# Shaping a nanobody against a nuclear transport factor 2 family protein

The target is a nuclear transport factor 2 family protein from Microbacterium.

Target sequence: MRVVVESLLAEQAALLRRGEVRALAARYSADAQIVHSGGVAAGRDEIEAVFAAQFAEGVVLESLNEVGRGDDCVNYRAVLTVGGARIAVAGTFVLRDGEIWRHTTIVTTDS

Starting nanobody, numbered sequentially along the chain: DVQLQASGGGSVQAGGSLRLSCVASQNVSSLYVFGWYRQVPGSQRERVALIFWNVPILAGSVEGRFTISRDNAKNSIYLQMNNLKPEDSAVYYCRAYRKNSYWGQGTQVTVSS

Predicted starting complex, target first:
């Protein structure tokens, strides 16, 4: 399914809230990377594992908001909760050929 | 495949401390989520501590008493347990995620009153 900047975040949030792990990973290109505060997930198998771990550990998306948009990238802020802890992040999705090619995220507040 | 080896359990009086260690066969900096779980016979494993995106998260029952950390140079994940209570007695397991979920062997912690 083609990913476009206009609906990227809304679709991502919906899939995250439903725990649609395979569908989330399918939005990423075969050579995609999620670069996060703890390391890198490279390729669809590792990216699927990231989302599977989030779902298995009860990570809940509280909010996901756009803070900037280019032709093929979206900057966002999000709040996640897990085990009573609140995790605030900022990040970017970069699209290529209708897929997420690079996805960066950084923890921005206390846990 | 990631292999995890947990150690550091033992017997201690209430109020005491123990440090659990979990050594990974692969670079822990590539692990996405890792944590410590515990289980008493007849119950499901419960999460005690988790590191998610490099953020430590503690269960409410152990917050302020336990600390989770990792040492990338030693490929190790630690659980420092202070002010131990009899209700902390359990078999403790470490867990890590990469392509799959991996469990370490359990290590027994026994806290006597």

Every structure and binding outcome here is a computational prediction rather than a measurement.

## The binder's loops and the target's sheet

Problem: Does the W53M variant show enhanced predicted affinity over the starting design?

Solution: Yes, predicted affinity is enhanced, and W53M becomes the running best. In the binder's CDR2 loop, tryptophan rests against target H36 and V50. Methionine instead reaches V89, T105 and V107 on the target's strands. Its slim, flexible side chain probably fits this largely nonpolar patch more easily than a rigid double ring.

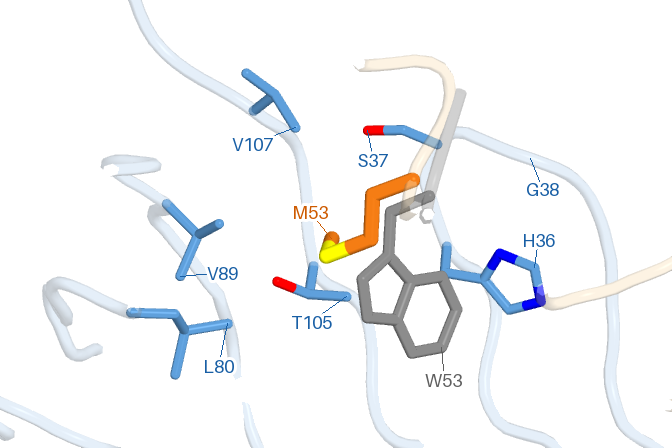
W53M near target H36, V89, T105 and V107, with the old side chain gray, the new one orange and target residues blue. Each close-up shows one of several predicted models, with close polar atoms joined by dashes; the discussion ignores those that don't recur across predictions.

Problem: Do S29R, L31N and Y97G make the modelled binder–target association less stable?

Solution: Yes, the modelled association is less stable, so none is kept. In CDR3, Y97 lies against target A53, A56 and E57 and hydrogen-bonds to E57, whereas glycine only grazes A53. CDR1 positions 29 and 31 remain peripheral. Losing the tyrosine is the likeliest cause, though this round does not isolate it.

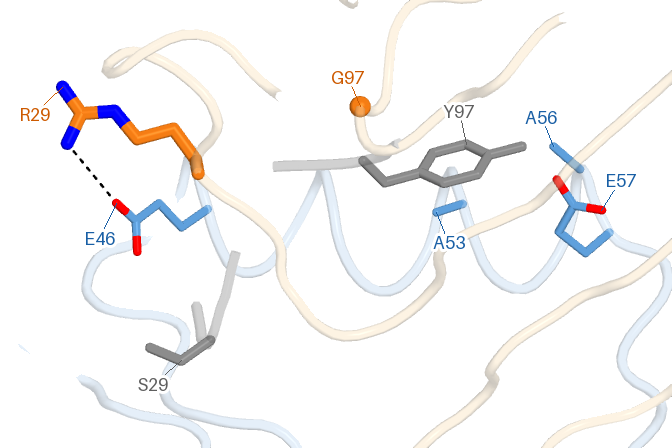
Y97G and S29R, with target E46, A53, A56 and E57.

Problem: Is the N54T variant predicted to bind less well than the running best?

Solution: No, comparable binding is predicted, and N54 stays. This CDR2 asparagine hydrogen-bonds to the backbone of target S37, while threonine leans against the same loop residue. The trade appears even.

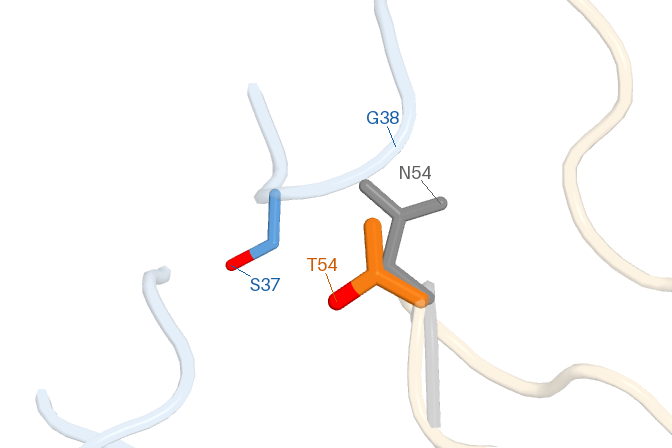
N54T beside target S37 and G38.

Problem: Is L31F likely to hurt the interaction with the target?

Solution: No, the predicted interaction stays about the same, and L31 remains. Both side chains only brush target G38 from CDR1, so the aromatic ring seems to find no extra surface to cover.

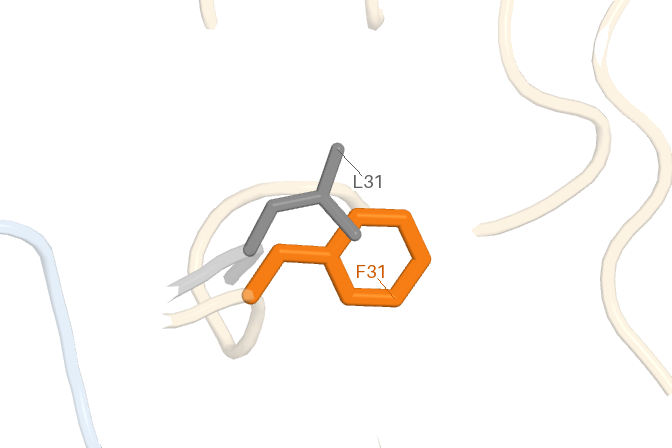
L31F, with no target residue close enough to draw.

Problem: Is V28I worth making?

Solution: Not for binding; no change is expected, and it is set aside. Neither side chain keeps contact with the target from this CDR1 position. Elsewhere, binder K99 gains a salt bridge to target D45 and binder N54 loses its hydrogen bond, with no evident net benefit.

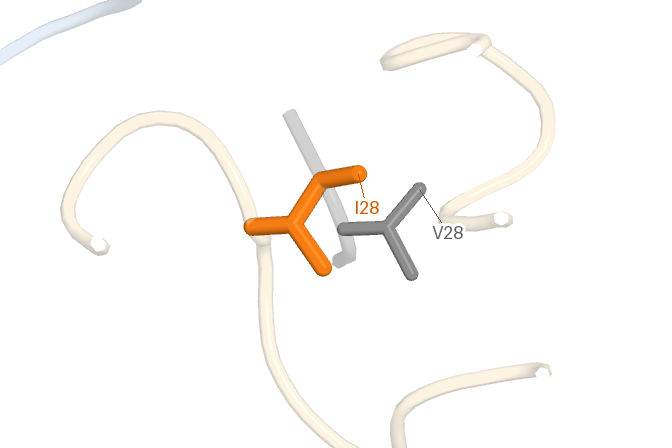
V28I, with no target residue in drawing range.

## Around target E57 and the neighboring loops

Problem: Does the R95Y variant show enhanced predicted affinity over the running best?

Solution: No, predicted affinity is greatly diminished, so R95 stays. This CDR3 arginine forms a salt bridge with E57 on a target helix. Tyrosine still touches and hydrogen-bonds to E57, but brings no positive charge, and binder Y97 loses its own bond to that glutamate. A neutral donor appears to be a poor substitute for the charge pair.

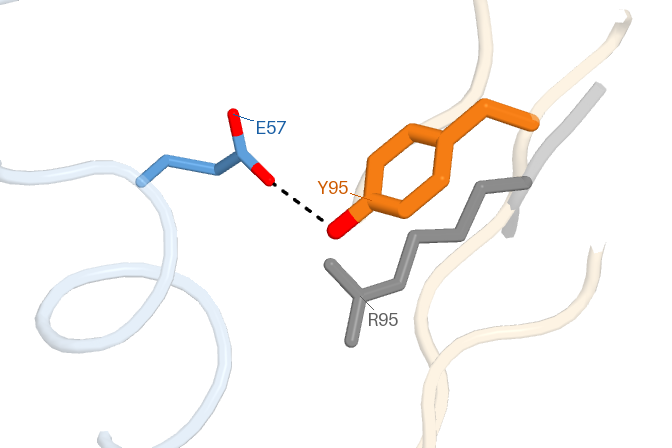
R95Y beside target E57.

Problem: Does S29N make the modelled association less stable?

Solution: No, computed stability is about the same, and the mutation is dropped. Serine skims target G38 and G39, while asparagine skims V40. Binder R70 gains a hydrogen bond to the backbone of target G38 as binder N54 loses one to target S37, perhaps balancing out.

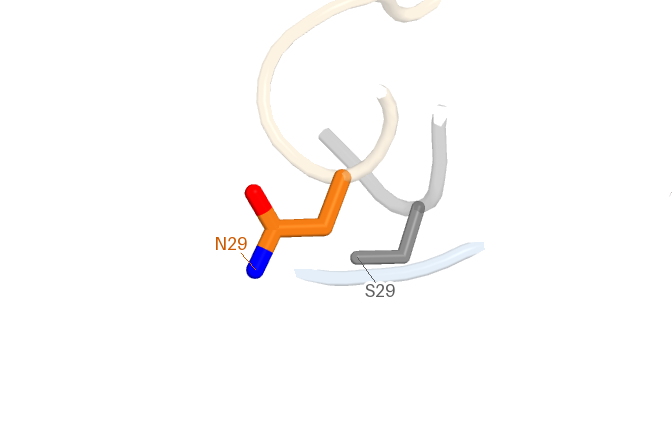
S29N, with the old binder laid onto the new pose and no target residue near enough to draw.

Problem: Is weaker binding predicted with F52Q, M53D and R98H?

Solution: Yes, far weaker binding is predicted, and all three are discarded. In the running best, F52 nestles among target Q54, V59, L80 and I87, binder M53 covers the strand patch, and binder R98 lightly meets target E46 and A49. The variant cannot be placed reliably, so its contacts are unknown. Putting polar and charged groups against nonpolar surface is a plausible cause.

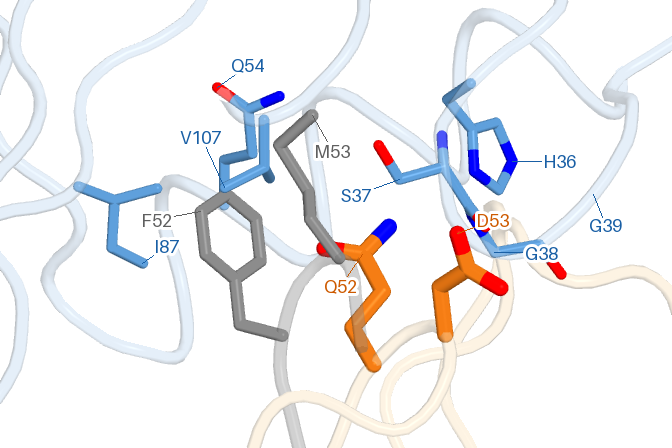
F52Q and M53D laid onto the earlier design's pose, near target H36, Q54, I87 and V107.

Problem: Is V33K likely to hurt the interaction?

Solution: Yes, it is predicted to hurt badly and is not kept. This CDR1 valine sits just within reach of target A53 and E57. Lysine might look like a partner for the glutamate, but the variant has no dependable binding geometry. Burying its charge may cost more than any pairing returns.

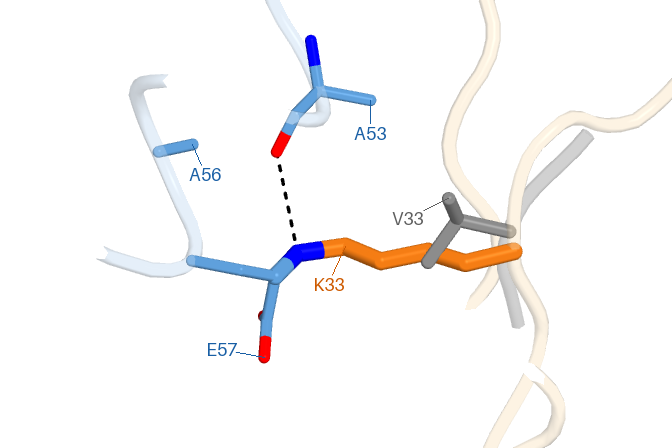
V33K with target A53, A56 and E57.

Problem: Are S29T, Y32M and I57K worth making together?

Solution: Probably not; binding is predicted to fall, so the running best stands. Binder Y32 contacts target H36, V50, A53 and Q54; methionine gives up A53 and a hydrogen bond to Q54. In CDR2, I57 lies on target V82, G83 and A85, and lysine brings a charge beside nonpolar V82, A85 and I87. Binder position 29 stays marginal. Either of the larger changes could be responsible.

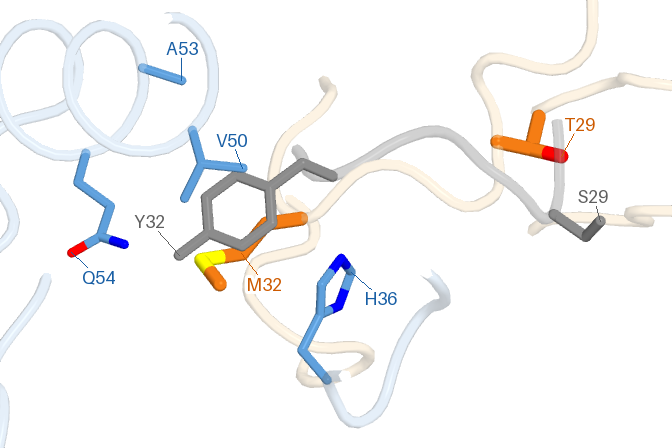
Y32M and S29T, with target H36, V50, A53 and Q54.

Problem: Does the L50E variant show enhanced predicted affinity over the running best?

Solution: No, predicted affinity is diminished, and L50 stays. The CDR2 leucine rests against target E57, so glutamate puts two negative charges close together. Binder framework residues Y37 and R47 also lose their hydrogen bonds to E57, consistent with repulsion unsettling the cluster.

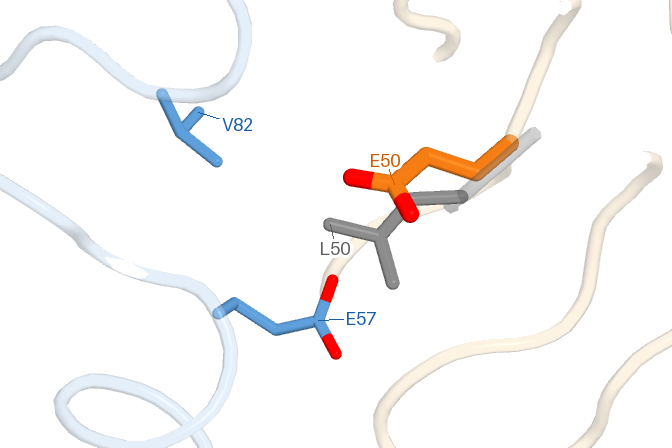
L50E near target E57 and V82.

Problem: Do N54S, I57T and Y97F make the computed association less stable?

Solution: Yes, it is modelled as much less stable, and none carries forward. Binder S54 preserves the bond to target S37's backbone, while binder T57 loses touch with target V82. Phenylalanine still covers target A53 and A56 but, lacking a hydroxyl, no longer engages E57. That lost bond is a strong suspect, though reduced packing at binder position 57 may contribute.

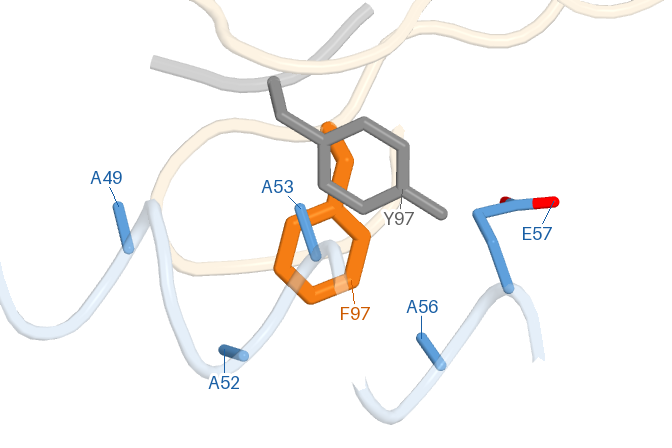
Y97F with target A49, A52, A53, A56 and E57.

## Around target Q54 and H36

Problem: Is weaker binding expected with Y32N, V33M and F52Y?

Solution: No; better binding is expected, and all three join the running best. Binder N32 covers less surface than tyrosine but retains target V50 and the hydrogen bond to Q54. Binder M33 settles against target A53, Q54 and E57, on a helix that valine hardly reaches. Binder Y52 adds a hydrogen bond to Q54 while lying among target L80, V82 and I87. Fuller packing and the added bond plausibly help, but no single mutation can claim the gain.

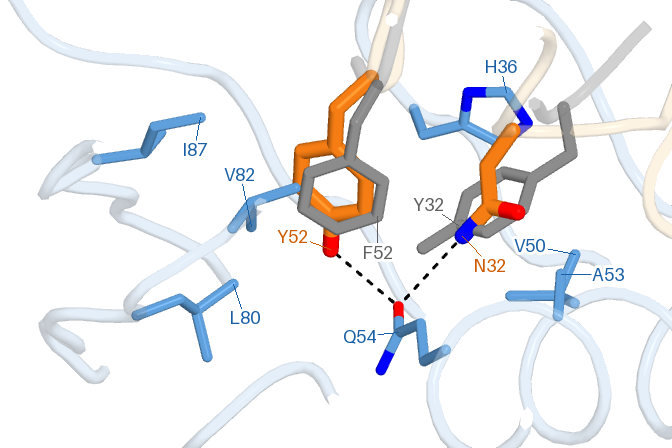
F52Y and Y32N, with target residues including V50, Q54, L80, V82 and I87.

Problem: Is S29Y likely to hurt the interaction?

Solution: No, it is actually predicted to help, and it carries forward. Serine grazes target G38, G39 and V40, while tyrosine makes no lasting contact, so direct interactions cannot explain the gain. CDR1 may settle differently: binder L31 replaces S30 against target A41 and E46, and binder N32 gains a hydrogen bond to target V50's backbone.

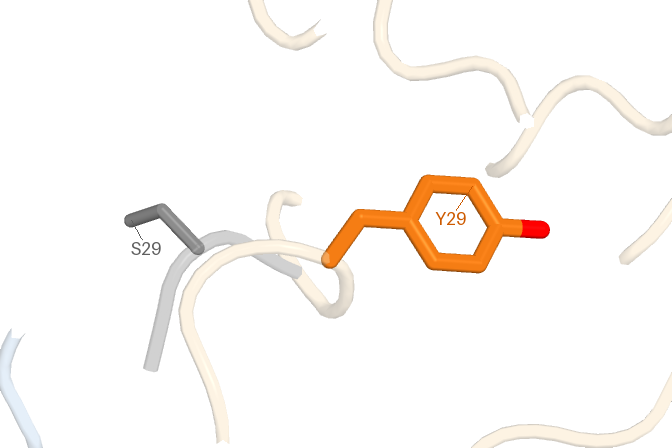
S29Y, with no target residue close enough to show.

Problem: Is M53I worth making?

Solution: Probably not; binding is predicted to fall, and M53 stays. Both side chains meet target H36 and V107, and isoleucine adds S37, so the contacts leave the decline unexplained. Branching near the backbone may suit this spot less well than methionine's flexible chain.

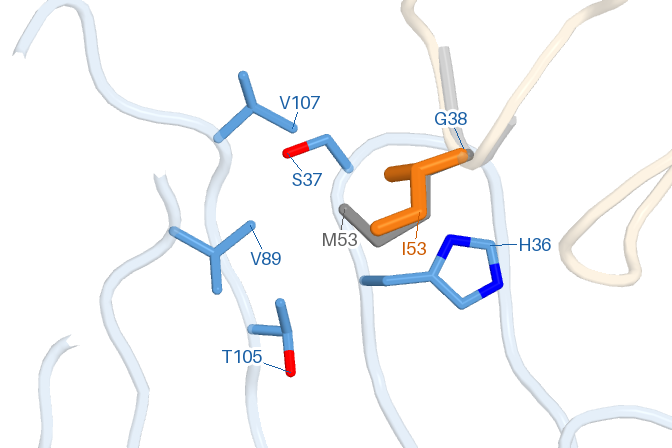
M53I among target residues including H36, S37 and V107.

Problem: Does the N32S variant show enhanced predicted affinity over the running best?

Solution: No, predicted affinity is comparable, and N32 remains. Serine keeps contact with target V50 but loses the hydrogen bonds to its backbone and to target Q54. Those bonds apparently add little, perhaps because they merely replace bonds to water.

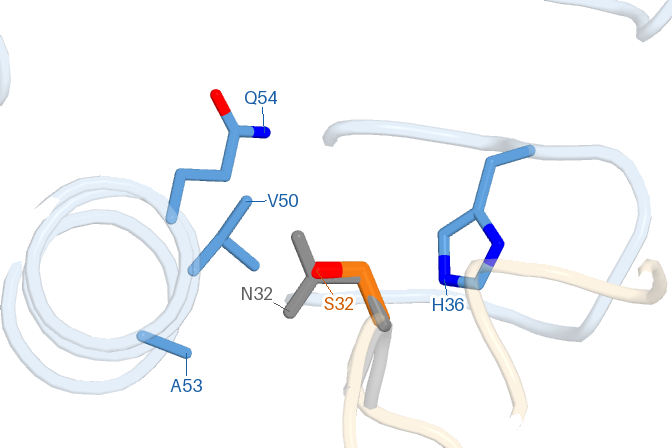
N32S with target H36, V50, A53 and Q54.

## The target's nonpolar strands and acidic helix residues

Problem: Do L50I, N54M and V55T make the modelled association less stable?

Solution: Yes, computed stability drops, and the running best is unchanged. Isoleucine loosens binder position 50's contact with target E57, and methionine shifts position 54 from target S37 to G38. Binder V55 touches target I87 and V107, whereas the more polar threonine keeps only I87. Poorer CDR2 packing is a reasonable explanation, though the individual effects are unresolved.

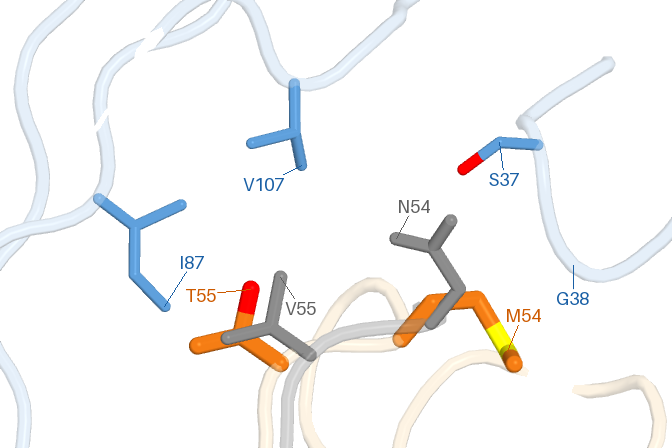
N54M and V55T, with target S37, G38, I87 and V107.

Problem: Would weaker binding be expected with L31I, R95Y and K99G?

Solution: Yes, much weaker binding is predicted, and none is adopted. Beforehand, L31 lies against target A41 and E46, R95 pairs with target E57, and K99 brushes target D45. The variant's placement is too uncertain to assign contacts. R95Y is very damaging alone in an earlier round, making it the leading suspect.

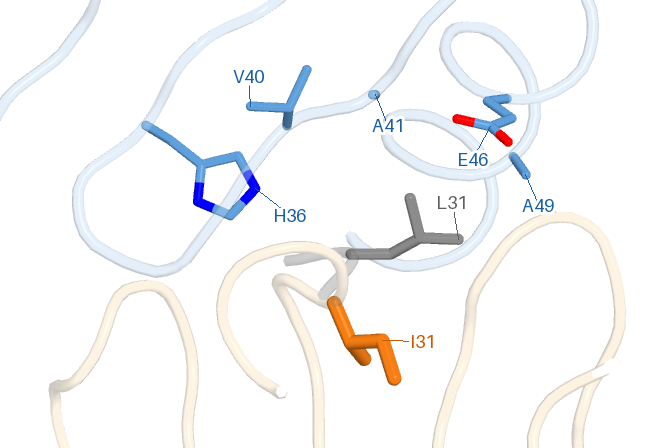
L31I with target H36, V40, A41, E46 and A49.

## What this target wants from a binder

The best design carries S29Y, Y32N, V33M, F52Y and W53M. It is predicted to bind far better than the start, through a confidently modelled interface.

Final sequence: DVQLQASGGGSVQAGGSLRLSCVASQNVYSLNMFGWYRQVPGSQRERVALIYMNVPILAGSVEGRFTISRDNAKNSIYLQMNNLKPEDSAVYYCRAYRKNSYWGQGTQVTVSS

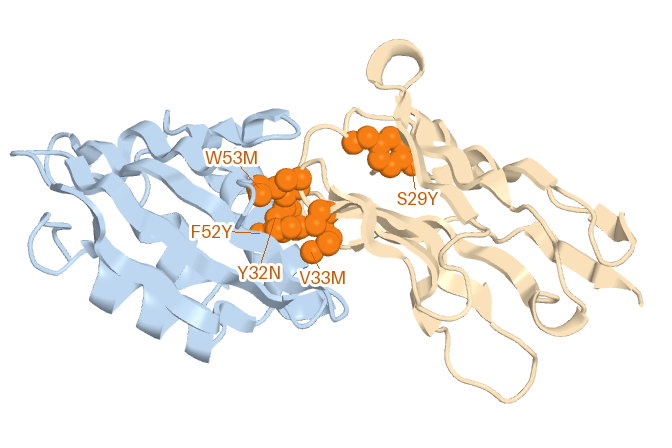
The final complex, with the target pale blue, the binder pale orange and side chains that differ from the start as orange spheres.

The predictions favor surrounding target E57 with complementary binder residues: a positive arginine at 95, hydrogen-bonding tyrosines at 37 and 97, and a nonpolar leucine at 50. Along the same helix, they favor binder M33 for packing and Y52 for bonding to target Q54, introduced together with N32, where serine does about as well.

On the target's strands, the predictions favor nonpolar CDR2 side chains. Methionine beats tryptophan and isoleucine at binder position 53, while combined mutations suggest keeping V55 and I57. Tyrosine is favored at binder position 29, probably indirectly, and modest swaps at 28 and 54 change little.

The predictions argue against an acid at binder position 50, lysine at 33 and trading R95 for tyrosine. With less certainty about individual causes, they also disfavor removing the hydroxyl of binder Y97 or replacing CDR2's hydrophobic side chains with small polar or charged ones.